# Point mutants of an antibody Fv against a helix-turn-helix transcriptional regulator

The target was a helix-turn-helix transcriptional regulator from Nocardiaceae.

Target sequence: MATRTKKNRPPTRRKEVWMRVKDGGQIRRWRKQKHFSQRELAYLVRRTQSTIYLIETGKLTSITEDLGVAIAARLDVPWEDLFDAHEVEFMPAVAHAARSKSQPISA

Starting Fv, numbered sequentially along each chain: VH: EVQLVESGGGLVQPGGSLRLSCAASGFTISYDEMHWVRQAPGKGLEWVAGIFPKIGRTYYADSVKGRFTISADTSKNTAYLQMNSLRAEDTAVYYCARDEYSDAYGFDYWGQGTLVTVSS VL: DIQMTQSPSSLSASVGDRVTITCRASQFVYNLFLAWYQQKPGKAPKLLIYGASTLASGVPSRFSGSGSGTDFTLTISSLQPEDFATYYCQQLYFTPYTFGQGTKVEIK

A model of the two together, with the target as the first chain:
């Protein structure tokens, strides 16, 4: 059998787990049942109100795993009920991914 | 530098009240979560209460619910823990801690703690 | 409530030893919400690891975290004199944000 590290590896690939929103309307329904405004939910998951708005209206359907599980946690719903997980590989041709998913809110 | 300084601890009789303060410097508490964690002598850490000052939501451990109130005054950059109906089992060092507003979760800064002793 | 159970409650080890501490949650905790702390006598806890496996700023690389779901591990690859302390895991998934009972690491 081939050994674990014999092969010349292609350019660096990163696997990321992303989540697809099944139904933004259900996220809105659960948020309202918890009596959260969009602003409050956004704060609890450390994002912006517009991010929650875009998710709920179906205009943003592919989100990071961390955001998806944070939303599910704060709504007290299993993440599998709200999202489908999938892996995305980045081809590393020129990955100037200097952008962080969020910028820290500095004091 | 970020600092959290607790004050207000002391000796109190059962049934009494104390108010703890947590003065923050080096950051503004308006966005971050603020929490109280206690540690009885020789024992482990117990989360007590948390506040999200930007939205005013508060959360409590069952052991203190109805007796303790967490609050924040963002104009004074200070969190508080009002402790009423104190019991012997509330005797502990009380720490305040910050969970920075970021995409990561965890208490990244802690104060030095203030001792509360509930004894007749 | 999510109960966090650490194992062992205490251990004795020598400088240079590999030390492994486990933390078991009574129900699922996503890695994002799992943190580890170090506490020395008379001092406040210090954040070591967040997100189950990410080192906090200034934490030496001999510390590492792993695991998922209900089983999490803190490892110190080569124990140093300054690492003798009590270690706690914490979940921040649901309130109450419970800690493990602690693992005391003592010099052998």
């Amino acid at each position: 059998m081939a050994t674990r590290t014999k092969k010349n590896r292609p350019p660096t690939r990163r696997k990321e787990v992303w989540m697809r929103v099944k139904d933004g309307g259900q996220i809105r329904r659960w948020r309202k049942q918890k009596h959260f405004s969009q602003r409050e939910l956004a704060y609890l998951v450390r994002r912006t109100q517009s991010t929650i708005y875009l998710i709920e209206t179906g205009k943003l359907t592919s989100i990071t795993e961390d955001l998806g599980v944070a939303i599910a946690a704060r709504l007290d719903v299993p993440w599998e009920d709200l999202f489908d997980a999938h892996e995305v590989e980045f081809m590393p041709a020129v990955a100037h991914a200097a952008r962080s998913k969020s910028q820290p809110i500095s004091a | 530098e970020v600092q959290l300084v607790e004050s207000g601890g002391g000796l109190v009789q059962p049934g009494g009240s104390l108010r703890l303060s947590c003065a923050a410097s080096g950051f503004t508490i308006s966005y971050d979560e603020m929490h109280w964690v206690r540690q009885a002598p020789g024992k482990g850490l117990e989360w007590v209460a948390g506040i999200f000052p930007k939205i005013g939501r508060t959360y409590y451990a069952d052991s203190v619910k109805g007796r303790f109130t967490i609050s924040a005054d963002t104009s004074k950059n200070t969190a508080y823990l009002q402790m009423n109906s104190l019991r012997a089992e509330d005797t502990a060092v009380y720490y305040c801690a910050r969970d920075e507003y970021s995409d990561a979760y965890g208490f990244d800064y802690w104060g030095q703690g203030t001792l509360v002793t509930v004894s007749s | 409530d999510i109960q966090m159970t650490q194992s062992p409650s205490s251990l004795s080890a020598s400088v240079g030893d590999r030390v492994t501490i486990t933390c078991r949650a009574s129900q699922f905790v996503y890695n994002l919400f799992l943190a580890w702390y170090q506490q020395k006598p008379g001092k406040a806890p210090k954040l070591l690891i967040y997100g189950a496996s990410t080192l906090a700023s200034g934490v030496p690389s001999r510390f590492s975290g792993s695991g998922s779901g209900t089983d999490f591990t803190l490892t110190i690859s080569s124990l140093q004199p300054e690492d003798f302390a009590t270690y706690y895991c914490q979940q921040l998934y649901f309130t109450p944000y419970t800690f493990g009972q602690g693992t005391k690491v003592e010099i052998k």

Nothing was measured at the bench; all structures and effects on binding were computed predictions.

## 1. Heavy Y31L

Heavy Y31 in CDR-H1, whose backbone hydrogen-bonded to target Y43, was replaced with leucine. The mutant was predicted to bind about as strongly as the starting design, which remained the baseline. The pose shifted, but leucine kept the backbone bond, suggesting that the aromatic ring contributed little.

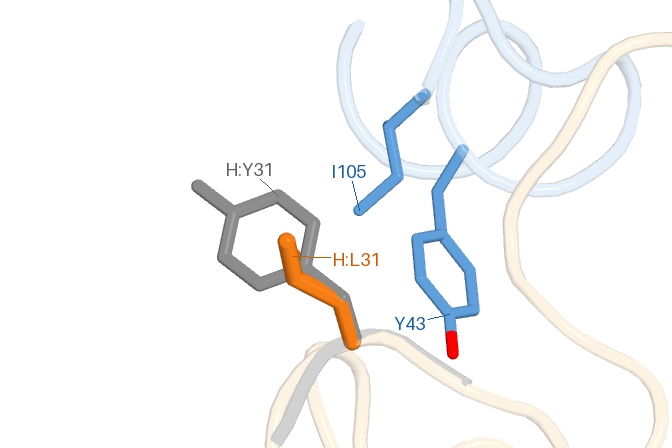
Heavy Y31L is shown near target Y43 and I105, with the old side chain gray, the new one orange and target residues blue. Throughout, dashed lines are the polar contacts of just the one model drawn; some don't hold up in repeat predictions, and the text doesn't count them.

## 2. Heavy D103G

Heavy D103 in CDR-H3, which only grazed target R47, became glycine. Judged against the baseline, the mutation conferred diminished predicted binding and was dropped. In a shifted pose, the glycine backbone bonded to target R46, while heavy S102 lost its backbone bond to that arginine. Glycine may have made the loop too flexible to hold its shape around target R46.

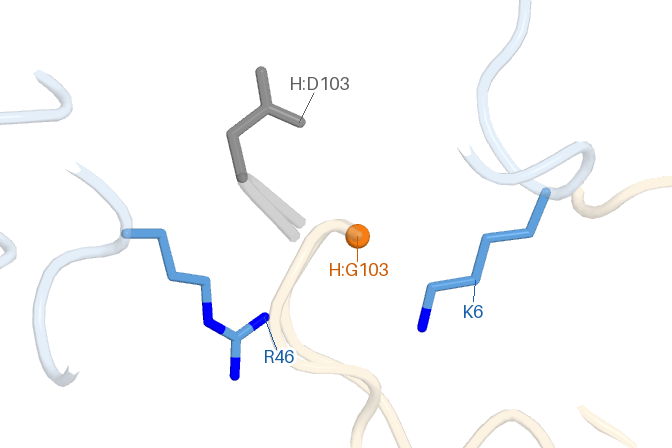
Heavy D103G is shown with target K6 and R46.

## 3. Heavy S102Y

Tyrosine replaced heavy S102, a CDR-H3 residue whose backbone hydrogen-bonded to target R46. The change hurt modelled binding severely and was not kept. The mutant could not be placed reliably on the target, so its contacts were unknown. A bulky ring may not have fitted where the loop wrapped the arginine.

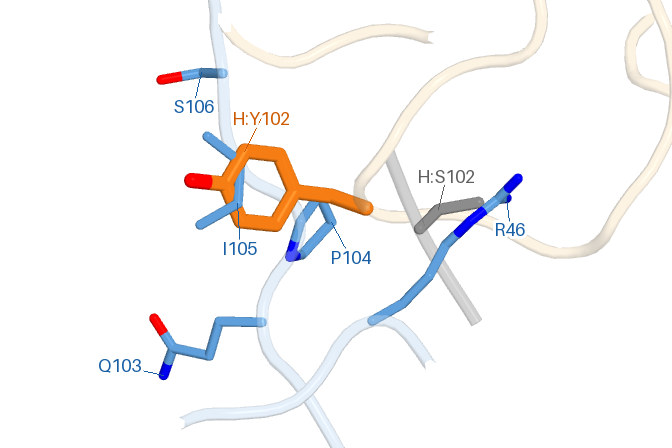
Heavy S102Y is overlaid on the baseline pose, with target R46 and Q103 to S106.

## 4. Light L32N

Light L32 in CDR-L1, which rested against target D66, was changed to asparagine. Predicted binding strength was lower than for the baseline, and leucine was retained. Asparagine still touched target D66, and the shifted pose brought light F33 against target V69. These contacts did not explain the decline, although a polar amide may have been costlier to bury than leucine.

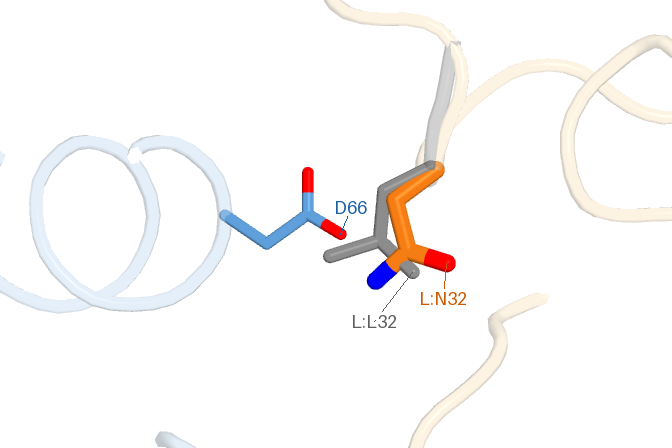
Light L32N is shown beside target D66.

## 5. Heavy D103Y

Heavy D103, in marginal contact with target R47, was next replaced with tyrosine. The mutant was expected to bind about as strongly as the baseline and was not adopted. The pose moved, the ring lay against target R9 and P10, and the backbone of heavy D32 gained a bond to target Y43, all without net benefit. Together with the glycine result, this suggested that backbone restraint mattered more here than negative charge.

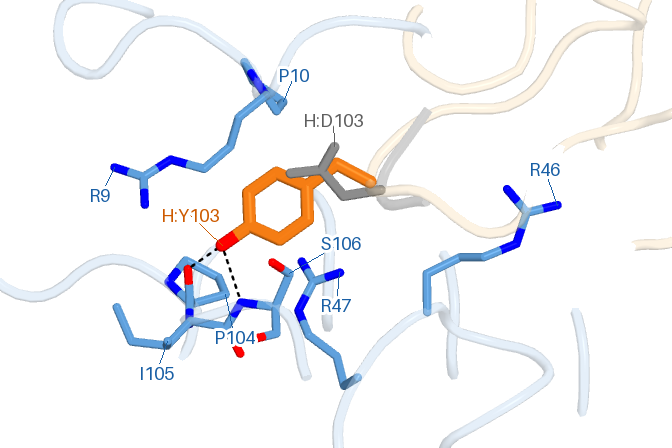
Heavy D103Y is shown among target residues including R9, P10, R46 and R47.

## 6. Light F33H

Light F33 in CDR-L1, which lay against target A70, A73 and R74, became histidine. Relative to the baseline, the mutation conferred greatly diminished predicted binding and was rejected. No dependable pose emerged. The small target alanines presumably presented a nonpolar helix face that suited a phenyl ring better than a smaller, more polar imidazole.

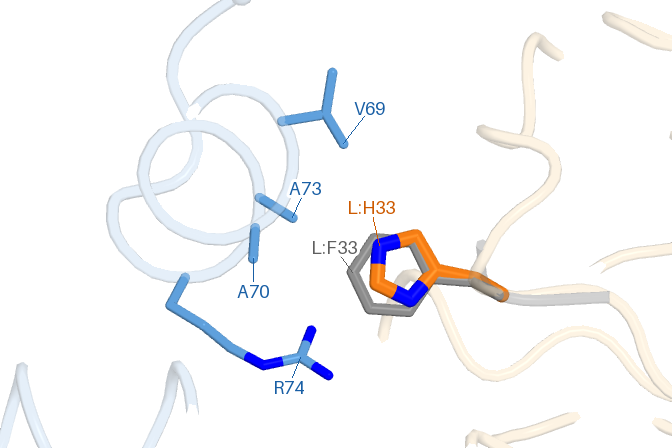
Light F33H is overlaid on the baseline pose, with target V69, A70, A73 and R74.

## 7. Light Y30L

Leucine replaced light Y30 in CDR-L1, which hydrogen-bonded to target E65 and contacted both that residue and target V69. The change hurt computed binding badly and was discarded. The arrangement of the complex became uncertain. Leucine was hydrophobic but lacked the reach, flat ring and hydroxyl of tyrosine, any of which could have mattered.

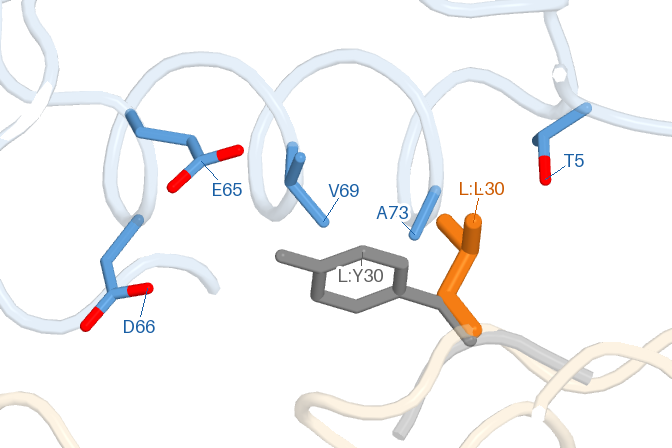
Light Y30L is shown with target residues including E65, D66 and V69.

## 8. Heavy Y105L

Heavy Y105 in CDR-H3, which hydrogen-bonded to the backbone of target L44 and leaned on target R46, was changed to leucine. Modelled binding strength was far lower than for the baseline, so tyrosine stayed. There was no trustworthy pose to inspect. An aromatic face can stabilize an arginine through a cation–π interaction, and leucine probably forfeited such support along with the hydrogen bond.

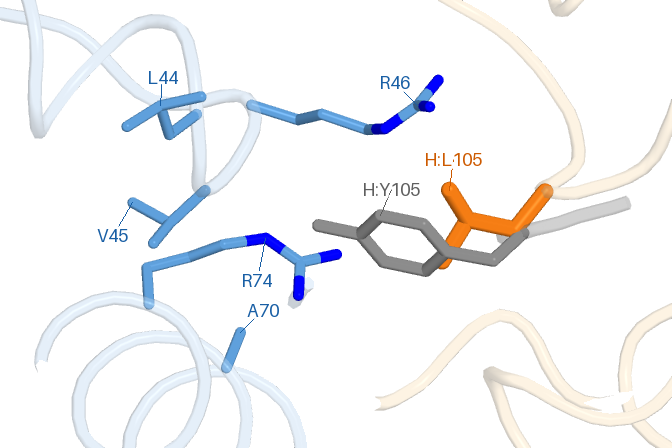
Heavy Y105L is shown with target L44, V45, R46, A70 and R74.

## 9. Light Y93Q

Light Y93 in CDR-L3, which touched target A73 and bonded through its backbone to target R74, became glutamine. The mutant was predicted to bind much more strongly and became the new baseline. Glutamine made the same contacts in a shifted pose, so those contacts alone did not account for the gain. A slimmer, more flexible side chain may have let the loop settle better against the target helix.

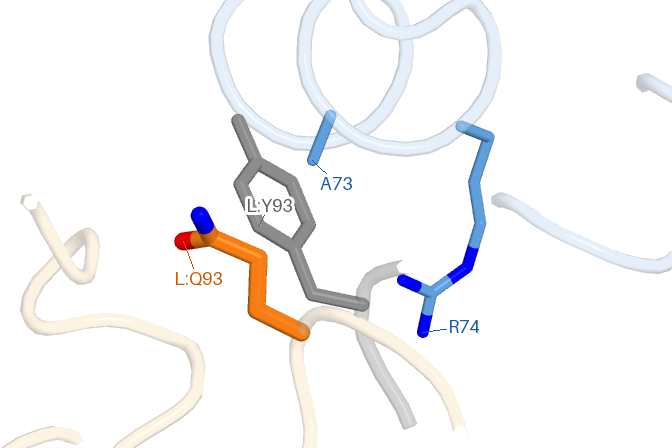
Light Y93Q is shown beside target A73 and R74.

## 10. Light F94K

On the light Y93Q baseline, lysine replaced light F94, a CDR-L3 residue that contacted target A73. Judged against that baseline, the mutation conferred improved predicted binding and was carried forward with light Y93Q. Lysine exchanged the alanine contact for a salt bridge with target D76. Pairing with this acidic loop residue was probably worth more than the nonpolar contact it replaced.

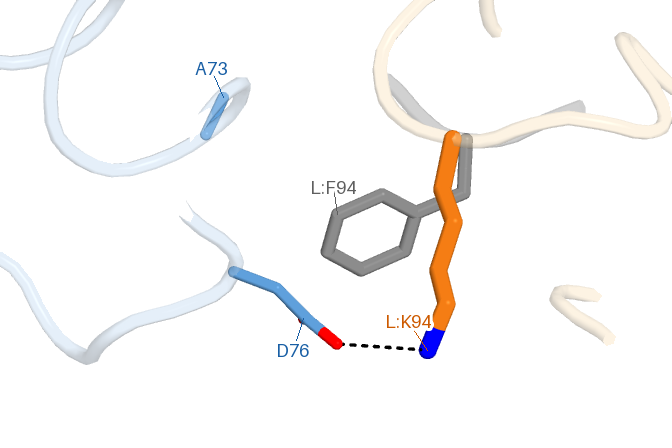
Light F94K is shown beside target A73 and D76.

## 11. Heavy E100A

Heavy E100 in CDR-H3, whose backbone bonded to target R4 and R46 in the light Y93Q/F94K baseline, was shortened to alanine. The change was roughly neutral for predicted binding and was not kept. The pose shifted, preserving the bond to target R46 but not that to target R4. The position apparently worked through its main chain, with little need for the carboxylate.

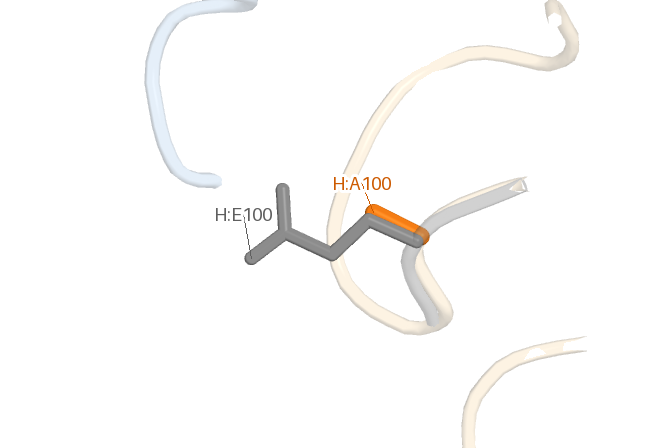
Heavy E100A is shown with no target residue near enough to be drawn.

## 12. Heavy E33Q

Heavy E33 in CDR-H1, which formed a salt bridge with target R46, became glutamine. Computed binding strength seemed level with the baseline, which was left unchanged. Glutamine hydrogen-bonded to target R46 in a shifted pose, while heavy Y105 lost its bond to the backbone of target L44. A neutral polar partner appeared sufficient, perhaps because heavy D99 also offered the arginine a negative charge.

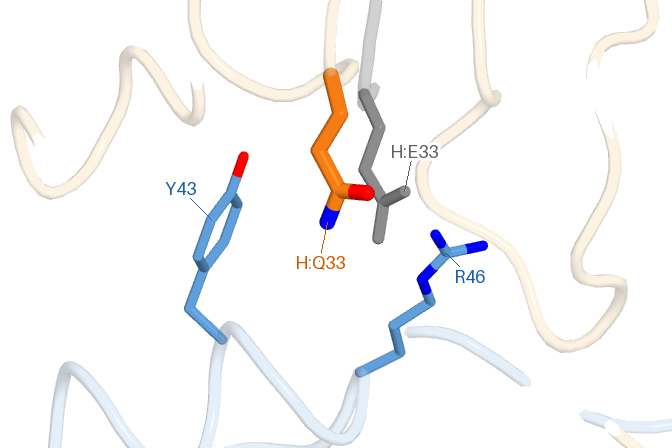
Heavy E33Q is shown with target Y43 and R46.

## 13. Heavy Y101I

Isoleucine replaced heavy Y101 in CDR-H3, which lay against target Y43 and R46 and hydrogen-bonded to the backbone of target R47. The mutant was predicted to bind far less strongly than the baseline and was rejected. The pose changed, and isoleucine made only a backbone bond to target R46. Backbone bonds were lost from heavy Y31 to target Y43 and from heavy E100 and S102 to target R46. The tyrosine therefore seemed to position its neighbours as well as make its own contacts.

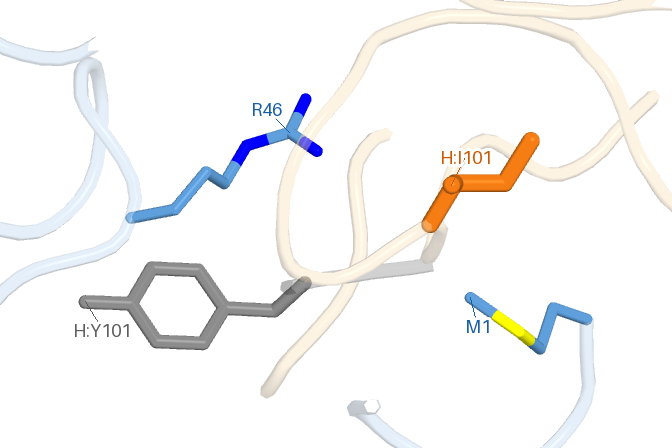
Heavy Y101I is shown with target M1 and R46.

## 14. Heavy Y31I

Heavy Y31, still bonded through its backbone to target Y43, was changed to isoleucine. Compared with the baseline, the mutation conferred essentially no change in modelled binding and was not adopted. Isoleucine kept the bond and added packing against target Y43, while light Y30 lost a bond it had formed to the backbone of target W79. As with leucine, the main-chain contact seemed to matter more than the side chain.

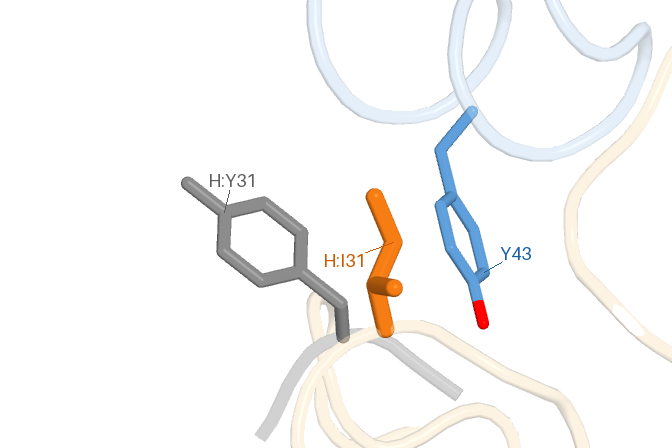
Heavy Y31I is shown beside target Y43.

## 15. Heavy Y101T

Heavy Y101, which contacted target Y43, R46 and the backbone of R47, was next replaced with threonine. The change hurt predicted binding, and the baseline stood. Threonine still touched target R46, but the pose shifted. Heavy Y31 and S102 lost their backbone bonds to target Y43 and R46, respectively, and light Y30 left target A73. The penalty was smaller than with isoleucine, yet neither β-branched residue appeared able to span the surface that tyrosine covered.

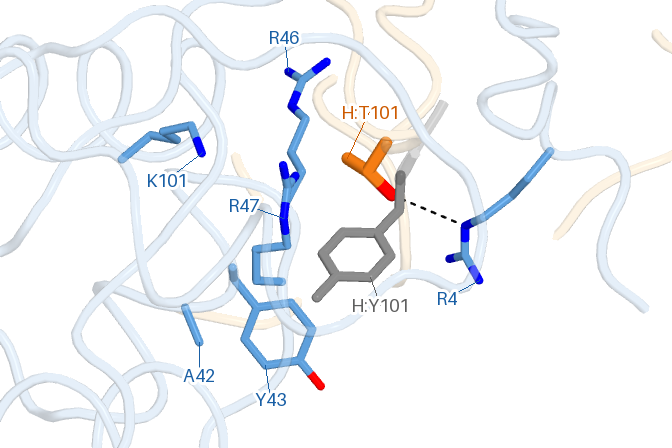
Heavy Y101T is shown among target residues including Y43, R46 and R47.

## 16. Light F33E

Glutamate replaced light F33, which still covered target A70, A73 and R74. Expected binding strength was far lower than for the baseline, and phenylalanine was retained. No reliable binding geometry was obtained. Although target R74 offered a possible charge partner, this result and the histidine result both suggested that the patch needed a hydrophobic side chain.

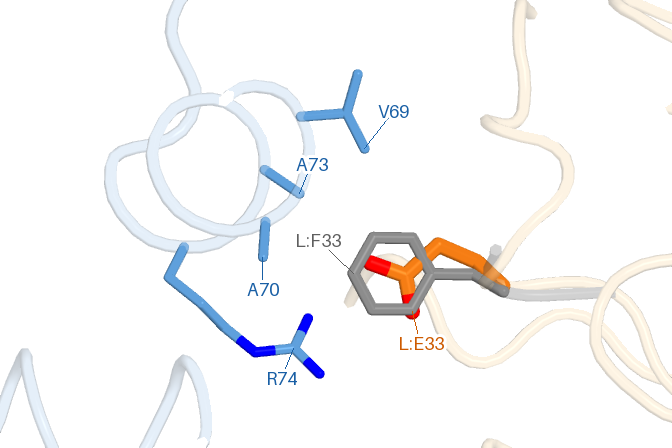
Light F33E is overlaid on the baseline pose, with target V69, A70, A73 and R74.

## Final design and target preferences

The best design was light Y93Q/F94K with an unchanged heavy chain. It was predicted to bind far more strongly than the starting Fv, and its interface was modelled with confidence.

Final sequence: VH: EVQLVESGGGLVQPGGSLRLSCAASGFTISYDEMHWVRQAPGKGLEWVAGIFPKIGRTYYADSVKGRFTISADTSKNTAYLQMNSLRAEDTAVYYCARDEYSDAYGFDYWGQGTLVTVSS VL: DIQMTQSPSSLSASVGDRVTITCRASQFVYNLFLAWYQQKPGKAPKLLIYGASTLASGVPSRFSGSGSGTDFTLTISSLQPEDFATYYCQQLQKTPYTFGQGTKVEIK

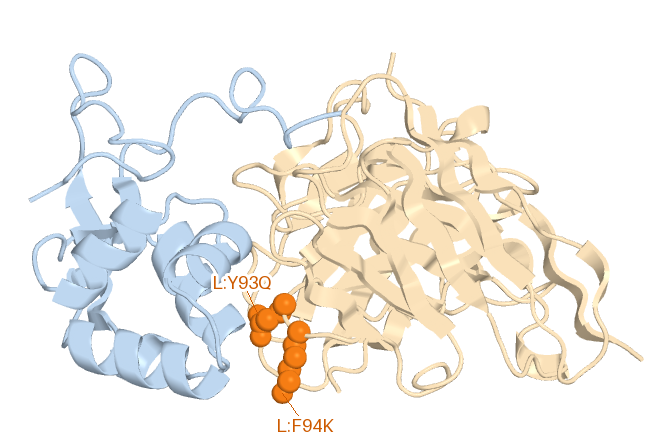
The final complex is shown with the target pale blue, the binder pale orange and the light Y93Q/F94K side chains as orange spheres.

The predictions favored a heavy chain that surrounded target R46 with tyrosines at 101 and 105, acidic or polar partners at 33 and 99, and hydrogen bonds from the CDR-H3 backbone. Nearby, heavy F52 and I55 covered target Y43 and L44, heavy R57 paired with target E40, and heavy D99 and D108 paired with target R4. Those binder residues were never mutated, so their importance was inferred from structure alone.

On the light chain, the predictions favored tyrosine at 30, leucine at 32 and phenylalanine at 33, which gave hydrophobic cover to the target helix spanning D66 to R74. In CDR-L3, flexible polar residues outperformed the original aromatics: glutamine at light 93, and lysine at light 94 opposite target D76.

The models tolerated heavy Y31L, Y31I, E33Q, E100A and D103Y without rewarding them, even where contacts were added. The changes they disfavored were aliphatic or small replacements for the tyrosines at heavy 101, heavy 105 and light 30, polar residues at light 32 and 33, a bulky ring at heavy 102, and glycine at heavy 103.